User: The target is the aldehyde-activating protein from Caballeronia.

Target sequence: MNRTPIHQGHCACGAVSVSVLAEPKEVNLCHCMTCRRIHGAPFAVYAIFERDAVEVSGDTIAWASSPTGRRHHCAACGSPIYLVFDGVPEIEVPAGIFDEAGLYPPAYEIWCKTAEPWHDARGRPRYPHSRPD

Starting nanobody: EVQLVESGGGLVQAGGSLRLSCAASGFAVSTSIMGWYRQAPGKQRVVVASITAEGTTLYPDSVKGRFTISRDNAKNTVYLQMNSLKPEDTAVYYCAKIKRGHHGVLVHWGQGTQVTVSS

Structure prediction before any mutation:
Amino acid sequence: MNRTPIHQGHCACGAVSVSVLAEPKEVNLCHCMTCRRIHGAPFAVYAIFERDAVEVSGDTIAWASSPTGRRHHCAACGSPIYLVFDGVPEIEVPAGIFDEAGLYPPAYEIWCKTAEPWHDARGRPRYPHSRPD
Amino acid sequence: EVQLVESGGGLVQAGGSLRLSCAASGFAVSTSIMGWYRQAPGKQRVVVASITAEGTTLYPDSVKGRFTISRDNAKNTVYLQMNSLKPEDTAVYYCAKIKRGHHGVLVHWGQGTQVTVSS
């Protein structure tokens, strides 16, 4: 069934586009060193969707960021586009690629043990590593 | 505490069917990502089915169309229906509660149940 996207985004060069058909299940802010290095930024905000709620168009190159995780980047400009894990029917998309600002405020923060000392969580729940069950 | 108890494994002829069950306690399957993994001797444990709380499923190509994951929320139980079984499906099958972690997945495992498919 082809539904109308509710939000759209793209990589820096425009060659890869993302359309989402639903609101994310969760939005987090991650301070881990992997996110910081991939994005060249002190943290990243990720929106987590059902895998079938996100459509990606254009060529990506993937690399294994962990034994089960693969991070996809625009093949042309290198922009991070999405993260998937083997066997998990979810997809994580950096909030920064969406065309509209303000869509996805994070609800909590993870990997705060490596957060910049000047970062202010503004009352959001903070976890030193991943969020526990 | 999280507990997962698999049952329903056994010996079956190629082309046959089996239904595995996983009784869960310590959490609600209705709010969790659940999966089935298998491990053949000397191989890594690999996913063969998963389902989100919202009902989205994922299967690798090797079992797609033959395996079906489902759950019964009232019984807090997850099932794997395996049809058209092949000798390469021989493995220990594990029920799993899956939580996404940033560096991978965090998985709580059951004890496993043996499935042996004879030619």
């Amino acid at each position: 069934m082809n539904r109308t996207p509710i939000h759209q985004g793209h990589c820096a060069c425009g060659a890869v586009s993302v359309s989402v058909l639903a609101e994310p299940k969760e939005v987090n802010l991650c301070h881990c060193m992997t996110c910081r290095r991939i994005h060249g930024a002190p943290f990243a905000v990720y929106a987590i969707f059902e895998r079938d709620a996100v459509e990606v168009s254009g060529d990506t190159i993937a690399w294994a960021s962990s034994p089960t995780g693969r991070r996809h980047h625009c093949a042309a400009c290198g922009s991070p586009i999405y993260l998937v894990f083997d066997g998990v029917p979810e997809i994580e998309v950096p909030a920064g690629i969406f065309d509209e600002a303000g869509l996805y405020p994070p609800a909590y923060e993870i990997w705060c043990k490596t957060a910049e000392p000047w970062h202010d969580a503004r009352g959001r729940p903070r976890y030193p590593h991943s969020r526990p069950d | 505490e999280v507990q997962l108890v698999e049952s329903g494994g056994g010996l079956v002829q190629a082309g046959g069917s089996l239904r595995l069950s996983c009784a869960a306690s310590g959490f609600a399957v209705s709010t969790s990502i659940m999966g089935w993994y298998r491990q053949a001797p000397g191989k890594q444990r690999v996913v063969v089915a998963s389902i989100t709380a919202e009902g989205t499923t994922l299967y690798p190509d090797s079992v797609k169309g033959r395996f079906t994951i489902s759950r019964d929320n009232a019984k807090n139980t997850v099932y794997l229906q395996m049809n058209s079984l092949k000798p390469e499906d021989t493995a220990v099958y594990y029920c799993a509660k899956i939580k996404r972690g940033h560096h991978g997945v965090l998985v709580h495992w059951g004890q496993g149940t043996q499935v042996t498919v004879s030619s």

All structures and binding changes here are computed predictions for each variant, not measurements.

Numbering each chain sequentially, which better describes the nanobody with Glu54Ser + Ile98Leu + Gly104Ala: a stronger binder than the start, or a weaker one?

Expert: A weaker one, by prediction, so the start remains the reference, the best design so far. Binder Ser54 hydrogen bonds to target Glu50, removing a pairing of like charges, but gives up a salt bridge to target Lys25. The other replacements only graze the target. Binder Thr56 and Leu58 also lose packing against target Pro89 and Gly87, respectively, which may contribute.

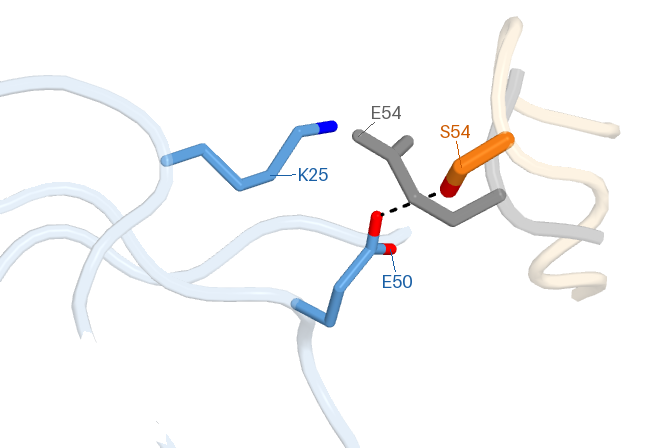
Glu54Ser beside target Lys25 and Glu50, with the old side chain gray, the new one orange and target residues blue. Each close-up shows one of several predicted models, with close polar atoms joined by dashes; the discussion ignores those that don't recur across predictions.

User: Should I prioritize Leu58Tyr + Ile98Thr + Gly101Tyr when choosing which binders to make?

Expert: No, predicted binding falls sharply. Binder Leu58 normally rests against target Gly87, Val88 and Pro89, while the other two positions make little contact. The tyrosines may be too bulky, but the variant has no reliable placement to confirm that.

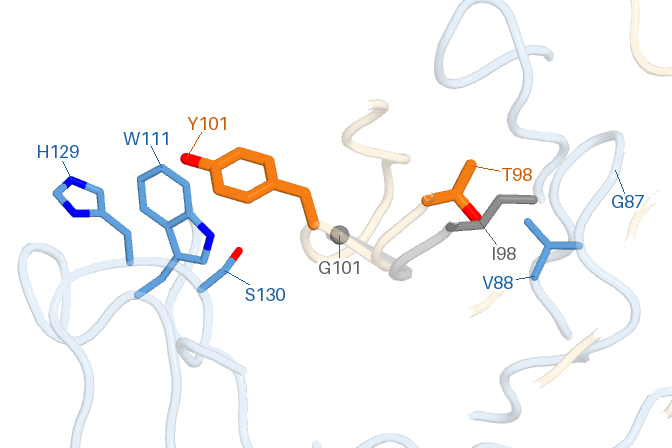
Gly101Tyr and Ile98Thr with target Gly87, Val88, Trp111 and Ser130.

User: Does Leu58Ser + Lys99Trp + His103Met weaken the interaction?

Expert: Yes, the modelled interaction is far weaker, with no dependable bound arrangement. Besides shrinking binder Leu58, this step replaces the lysine lying along target Arg131 to Asp133 and the histidine against target Cys32 and Trp111. Any of these losses could matter.

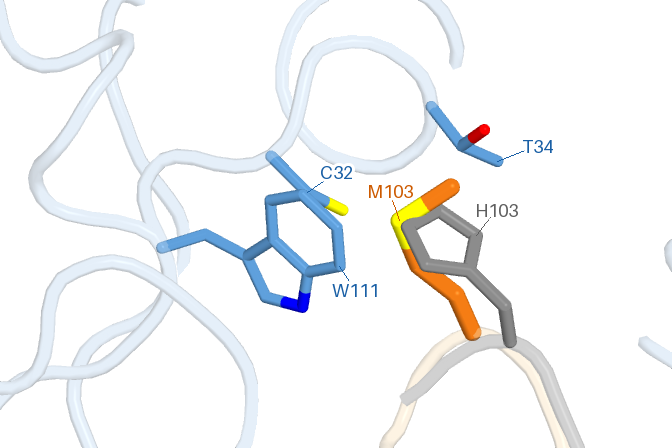
His103Met near target Cys32, Thr34 and Trp111.

User: What does Thr52Lys + Lys97Arg do to the strength of the complex?

Expert: It is predicted to weaken it greatly. In the reference, binder Thr52 hydrogen bonds to target Glu50, and binder Lys97 pairs with target Asp133. Both replacements look compatible in charge, so size or shape may be the problem, but their contacts are too uncertain to read.

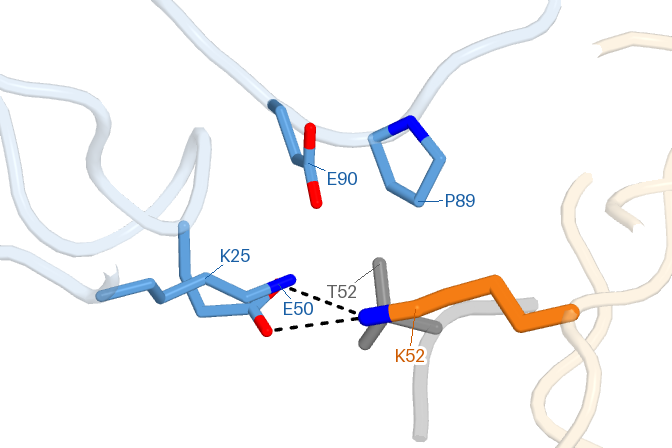
Thr52Lys among target Lys25, Glu50, Pro89 and Glu90.

User: Is binding preserved, improved, or reduced following Thr52Ser + Ala53Ser + Gly104Asp?

Expert: Improved, in the prediction, and this becomes the reference. Where glycine offered almost nothing, binder Asp104 fits against target Ser66, Pro67 and Thr68, hydrogen bonding to that threonine's side chain and backbone. A carboxylate suits those donors and plausibly drives the gain, though it is not tested alone. Binder Ser52 keeps the bond to target Glu50. Binder Ser53 only brushes target Lys25, which loses its salt bridge to binder Glu54.

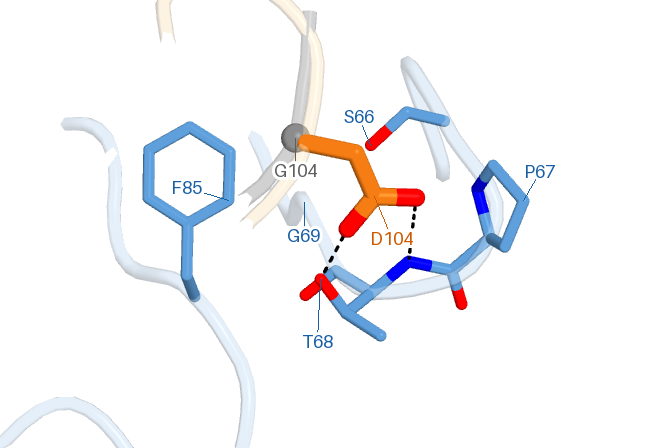
Gly104Asp beside target Ser66, Pro67 and Thr68.

User: Explain briefly how Ile33Val + Ser52Trp + Leu58Tyr changes binding.

Expert: It severely erodes predicted binding, leaving no trustworthy docking. All three original side chains touch target Pro89. Adding two large rings may crowd that patch, and tryptophan removes the hydroxyl that bonds to target Glu50.

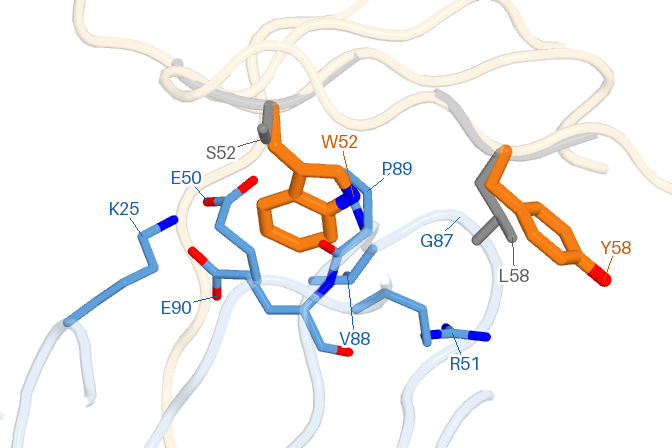
Leu58Tyr and Ser52Trp overlaid on the reference pose, near target Glu50, Gly87 and Pro89.

User: Is the Ser53Gln + Thr56Lys variant a stronger binder than the reference, or a weaker one?

Expert: A weaker one, as modelled. Binder Lys56 gains a salt bridge to target Asp52 but loses threonine's hydrogen bond to target Glu50 and its contact with target Pro89. Binder Ser52 also lets go of that glutamate, while binder Gln53 stays peripheral. The short hydroxyl contacts seem worth more than the added charge pair.

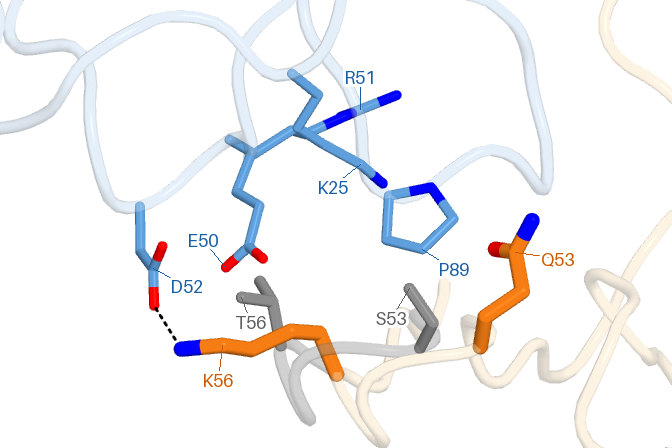
Thr56Lys and Ser53Gln with target Lys25, Glu50, Asp52 and Pro89.

User: Should I prioritize Thr56His + His102Ile + Asp104Gln?

Expert: No, expected binding drops steeply. Binder His56 bonds to target Asp52 instead of Glu50. Binder Ile102 keeps target Cys30 and Ile110 but loses Cys32, Cys35 and Trp111. The longer, neutral binder Gln104 forfeits the hydrogen bonds to target Thr68. With three sites disturbed, no single cause stands out.

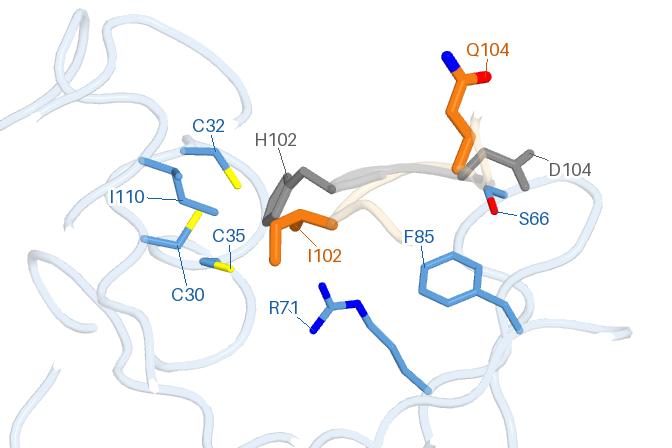
His102Ile and Asp104Gln with target Cys30, Ser66, Phe85 and Ile110.

User: Does Ser50Asn + Asp104Gln weaken the interaction?

Expert: Yes, the predicted loss is large, and the new contacts cannot be assigned. In the reference, binder Ser50 bonds to the backbone of target Gly87. A second poor result with glutamine at binder position 104 suggests that aspartate matters there, although Ser50Asn could also be responsible.

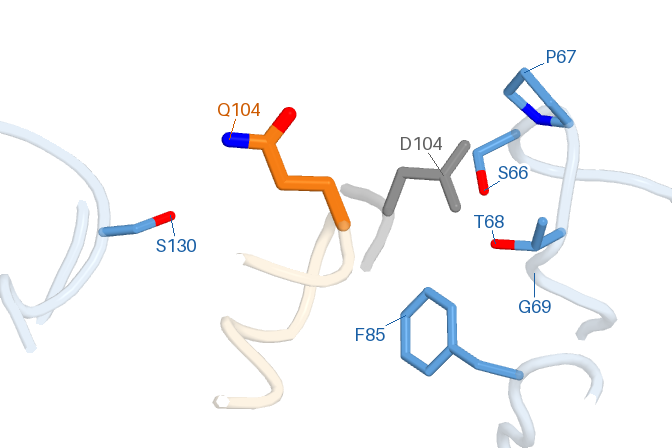
Asp104Gln near target Ser66, Pro67, Thr68 and Phe85.

User: What does Ser50Thr + Thr56Ile + Val105Asp do to the strength of the complex?

Expert: It weakens the computed complex drastically, and no convincing arrangement emerges. Binder Ile56 lacks the hydroxyl that bonded to target Glu50, and binder Asp105 puts a charge where valine met target Phe85. Either is a plausible cost.

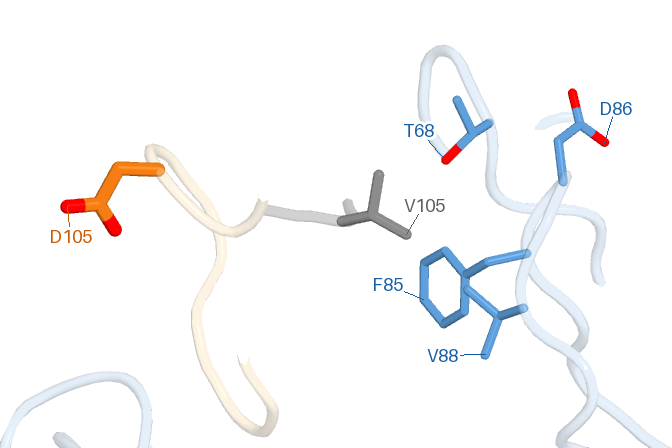
Val105Asp overlaid on the reference pose, near target Thr68, Phe85 and Asp86.

User: Is binding preserved, improved, or reduced following Ser50Thr + His102Ala?

Expert: Predicted binding is roughly preserved, and the reference stays. Binder Thr50 keeps the backbone bond to target Gly87 and adds packing there and on target Pro89. Binder Ala102 retains its backbone bond to target Ser130 but vacates the pocket formed by the target's cysteines, Ile110 and Trp111. Either histidine contributes little, or the two replacements offset each other.

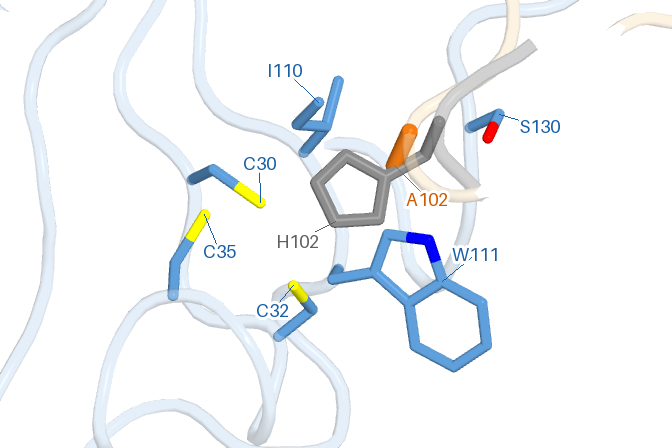
His102Ala with target Cys30, Cys32, Cys35, Ile110 and Trp111.

User: Explain briefly how Lys99Arg + Gly101Leu changes binding.

Expert: It boosts predicted binding, and both replacements enter the reference. Binder Arg99 keeps the bond to the backbone of target Arg131 and adds one to that of Pro132. Arginine's extra hydrogen bond donors may help, despite the nearby positive charge. Binder Leu101 only skims target Ser130, and some contacts with target Ser66 and Thr68 are lost, so the explanation is partial.

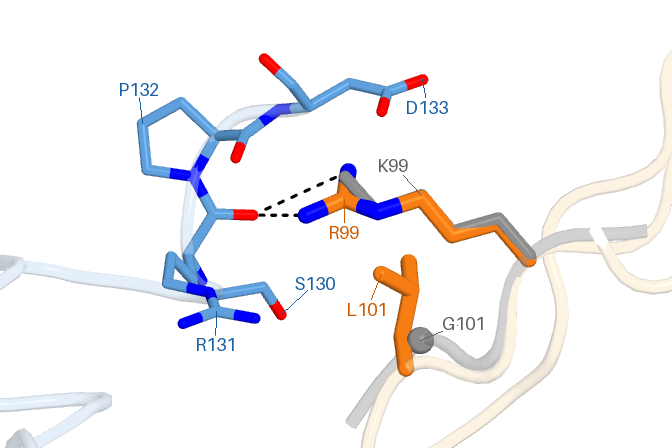
Lys99Arg and Gly101Leu along target Ser130 to Asp133.

User: Which better describes His102Lys + His103Thr + Val105Ile: stronger than the reference, or weaker?

Expert: Stronger, by prediction, making it the new reference. Binder Lys102 turns a hydrogen bond with target Glu92 into a salt bridge, while its chain lies against target Cys30, Tyr46, Leu83 and Ile110. That seems to suit a nonpolar pocket with an acidic partner, even with target Arg71 close by. Binder Thr103 stays against target Trp111, trading a hydrogen bond there for a backbone bond to target Ser66. Binder Ile105 reaches target Thr68 as well as Phe85, and binder Asp104 gains hydrogen bonds. The credit belongs to the set.

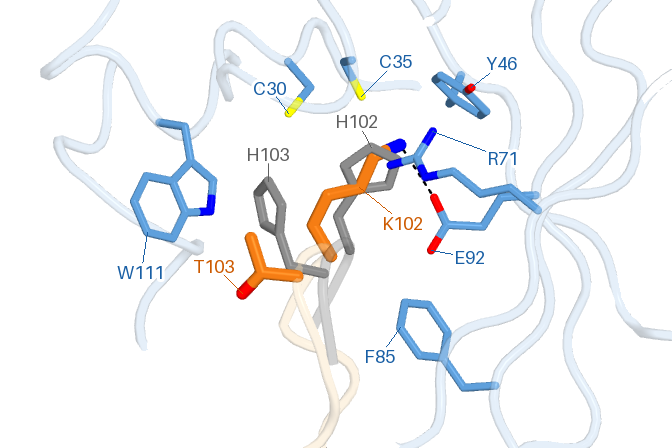
His102Lys and His103Thr with target Cys30, Tyr46, Arg71, Glu92 and Trp111.

User: Should I prioritize Ile51Phe + Leu58Gln + Ile105Ser?

Expert: No, modelled binding falls a long way. Binder Gln58 holds target Pro89 but loses Arg51 and Gly87. Binder Ser105 hydrogen bonds to target Thr68 but leaves Phe85, while binder position 51 remains marginal to the interface. Polar groups appear to be poor substitutes for this hydrophobic packing.

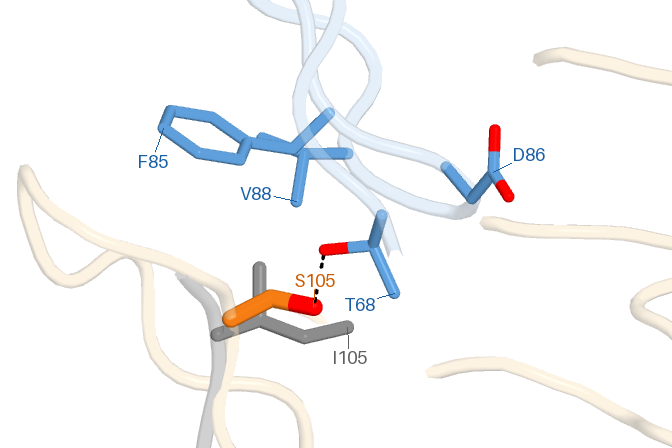
Ile105Ser beside target Thr68 and Phe85.

User: Does Leu101Thr + Lys102Tyr weaken the interaction?

Expert: Yes, it is predicted to be much weaker. Binder Tyr102 occupies the pocket but cannot form the salt bridge to target Glu92. Binder Thr101 keeps a backbone bond to target Ser130 without the packing that leucine now provides, and binder Asp104 loses its bond to target Ser66. The missing charge may matter, but it is not isolated.

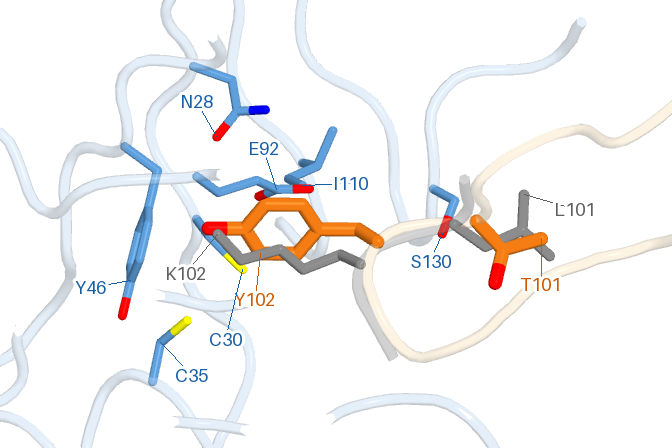
Lys102Tyr and Leu101Thr with target Tyr46, Glu92, Ile110 and Ser130.

User: Which design is best overall?

Expert: The one combining Thr52Ser + Ala53Ser + Lys99Arg + Gly101Leu + His102Lys + His103Thr + Gly104Asp + Val105Ile. It is predicted to bind far better than the start, with a confidently modelled interface.

Its sequence: EVQLVESGGGLVQAGGSLRLSCAASGFAVSTSIMGWYRQAPGKQRVVVASISSEGTTLYPDSVKGRFTISRDNAKNTVYLQMNSLKPEDTAVYYCAKIRRLKTDILVHWGQGTQVTVSS

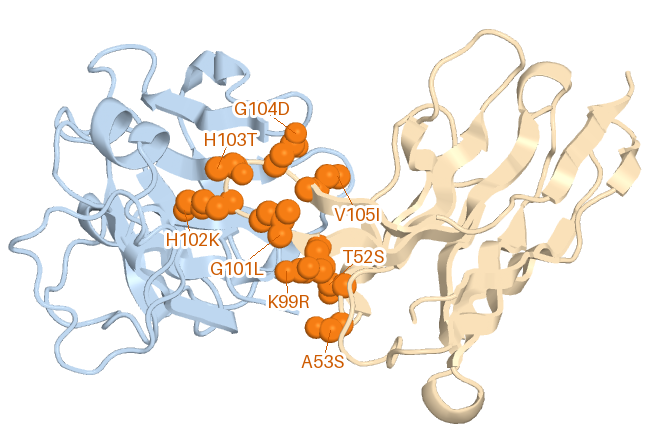
The whole final complex, with the target pale blue, the binder pale orange and side chains that differ from the start as orange spheres.

User: What does this target want from a binder?

Expert: The predictions favor two gripping regions. In the binder's CDR2 loop, they favor small hydroxyl side chains at 50, 52 and 56 for target Gly87 and Glu50, with leucine at 58 against target Pro89.

In the binder's CDR3 loop, they favor positive residues facing the target's acids: Lys97 and Arg99 for target Asp133, Arg100 for target Glu26, Glu90 and Glu92, and Lys102 for target Glu92. Binder position 104 suits aspartate for target Ser66 and Thr68, and binder position 105 suits a branched hydrophobic residue for target Phe85.

They disfavor bulky residues at binder positions 52 and 56, tyrosine or polar residues at 58, tyrosine at 102, glutamine at 104 and polar residues at 105. Every step combines replacements, so each of these preferences is an inference.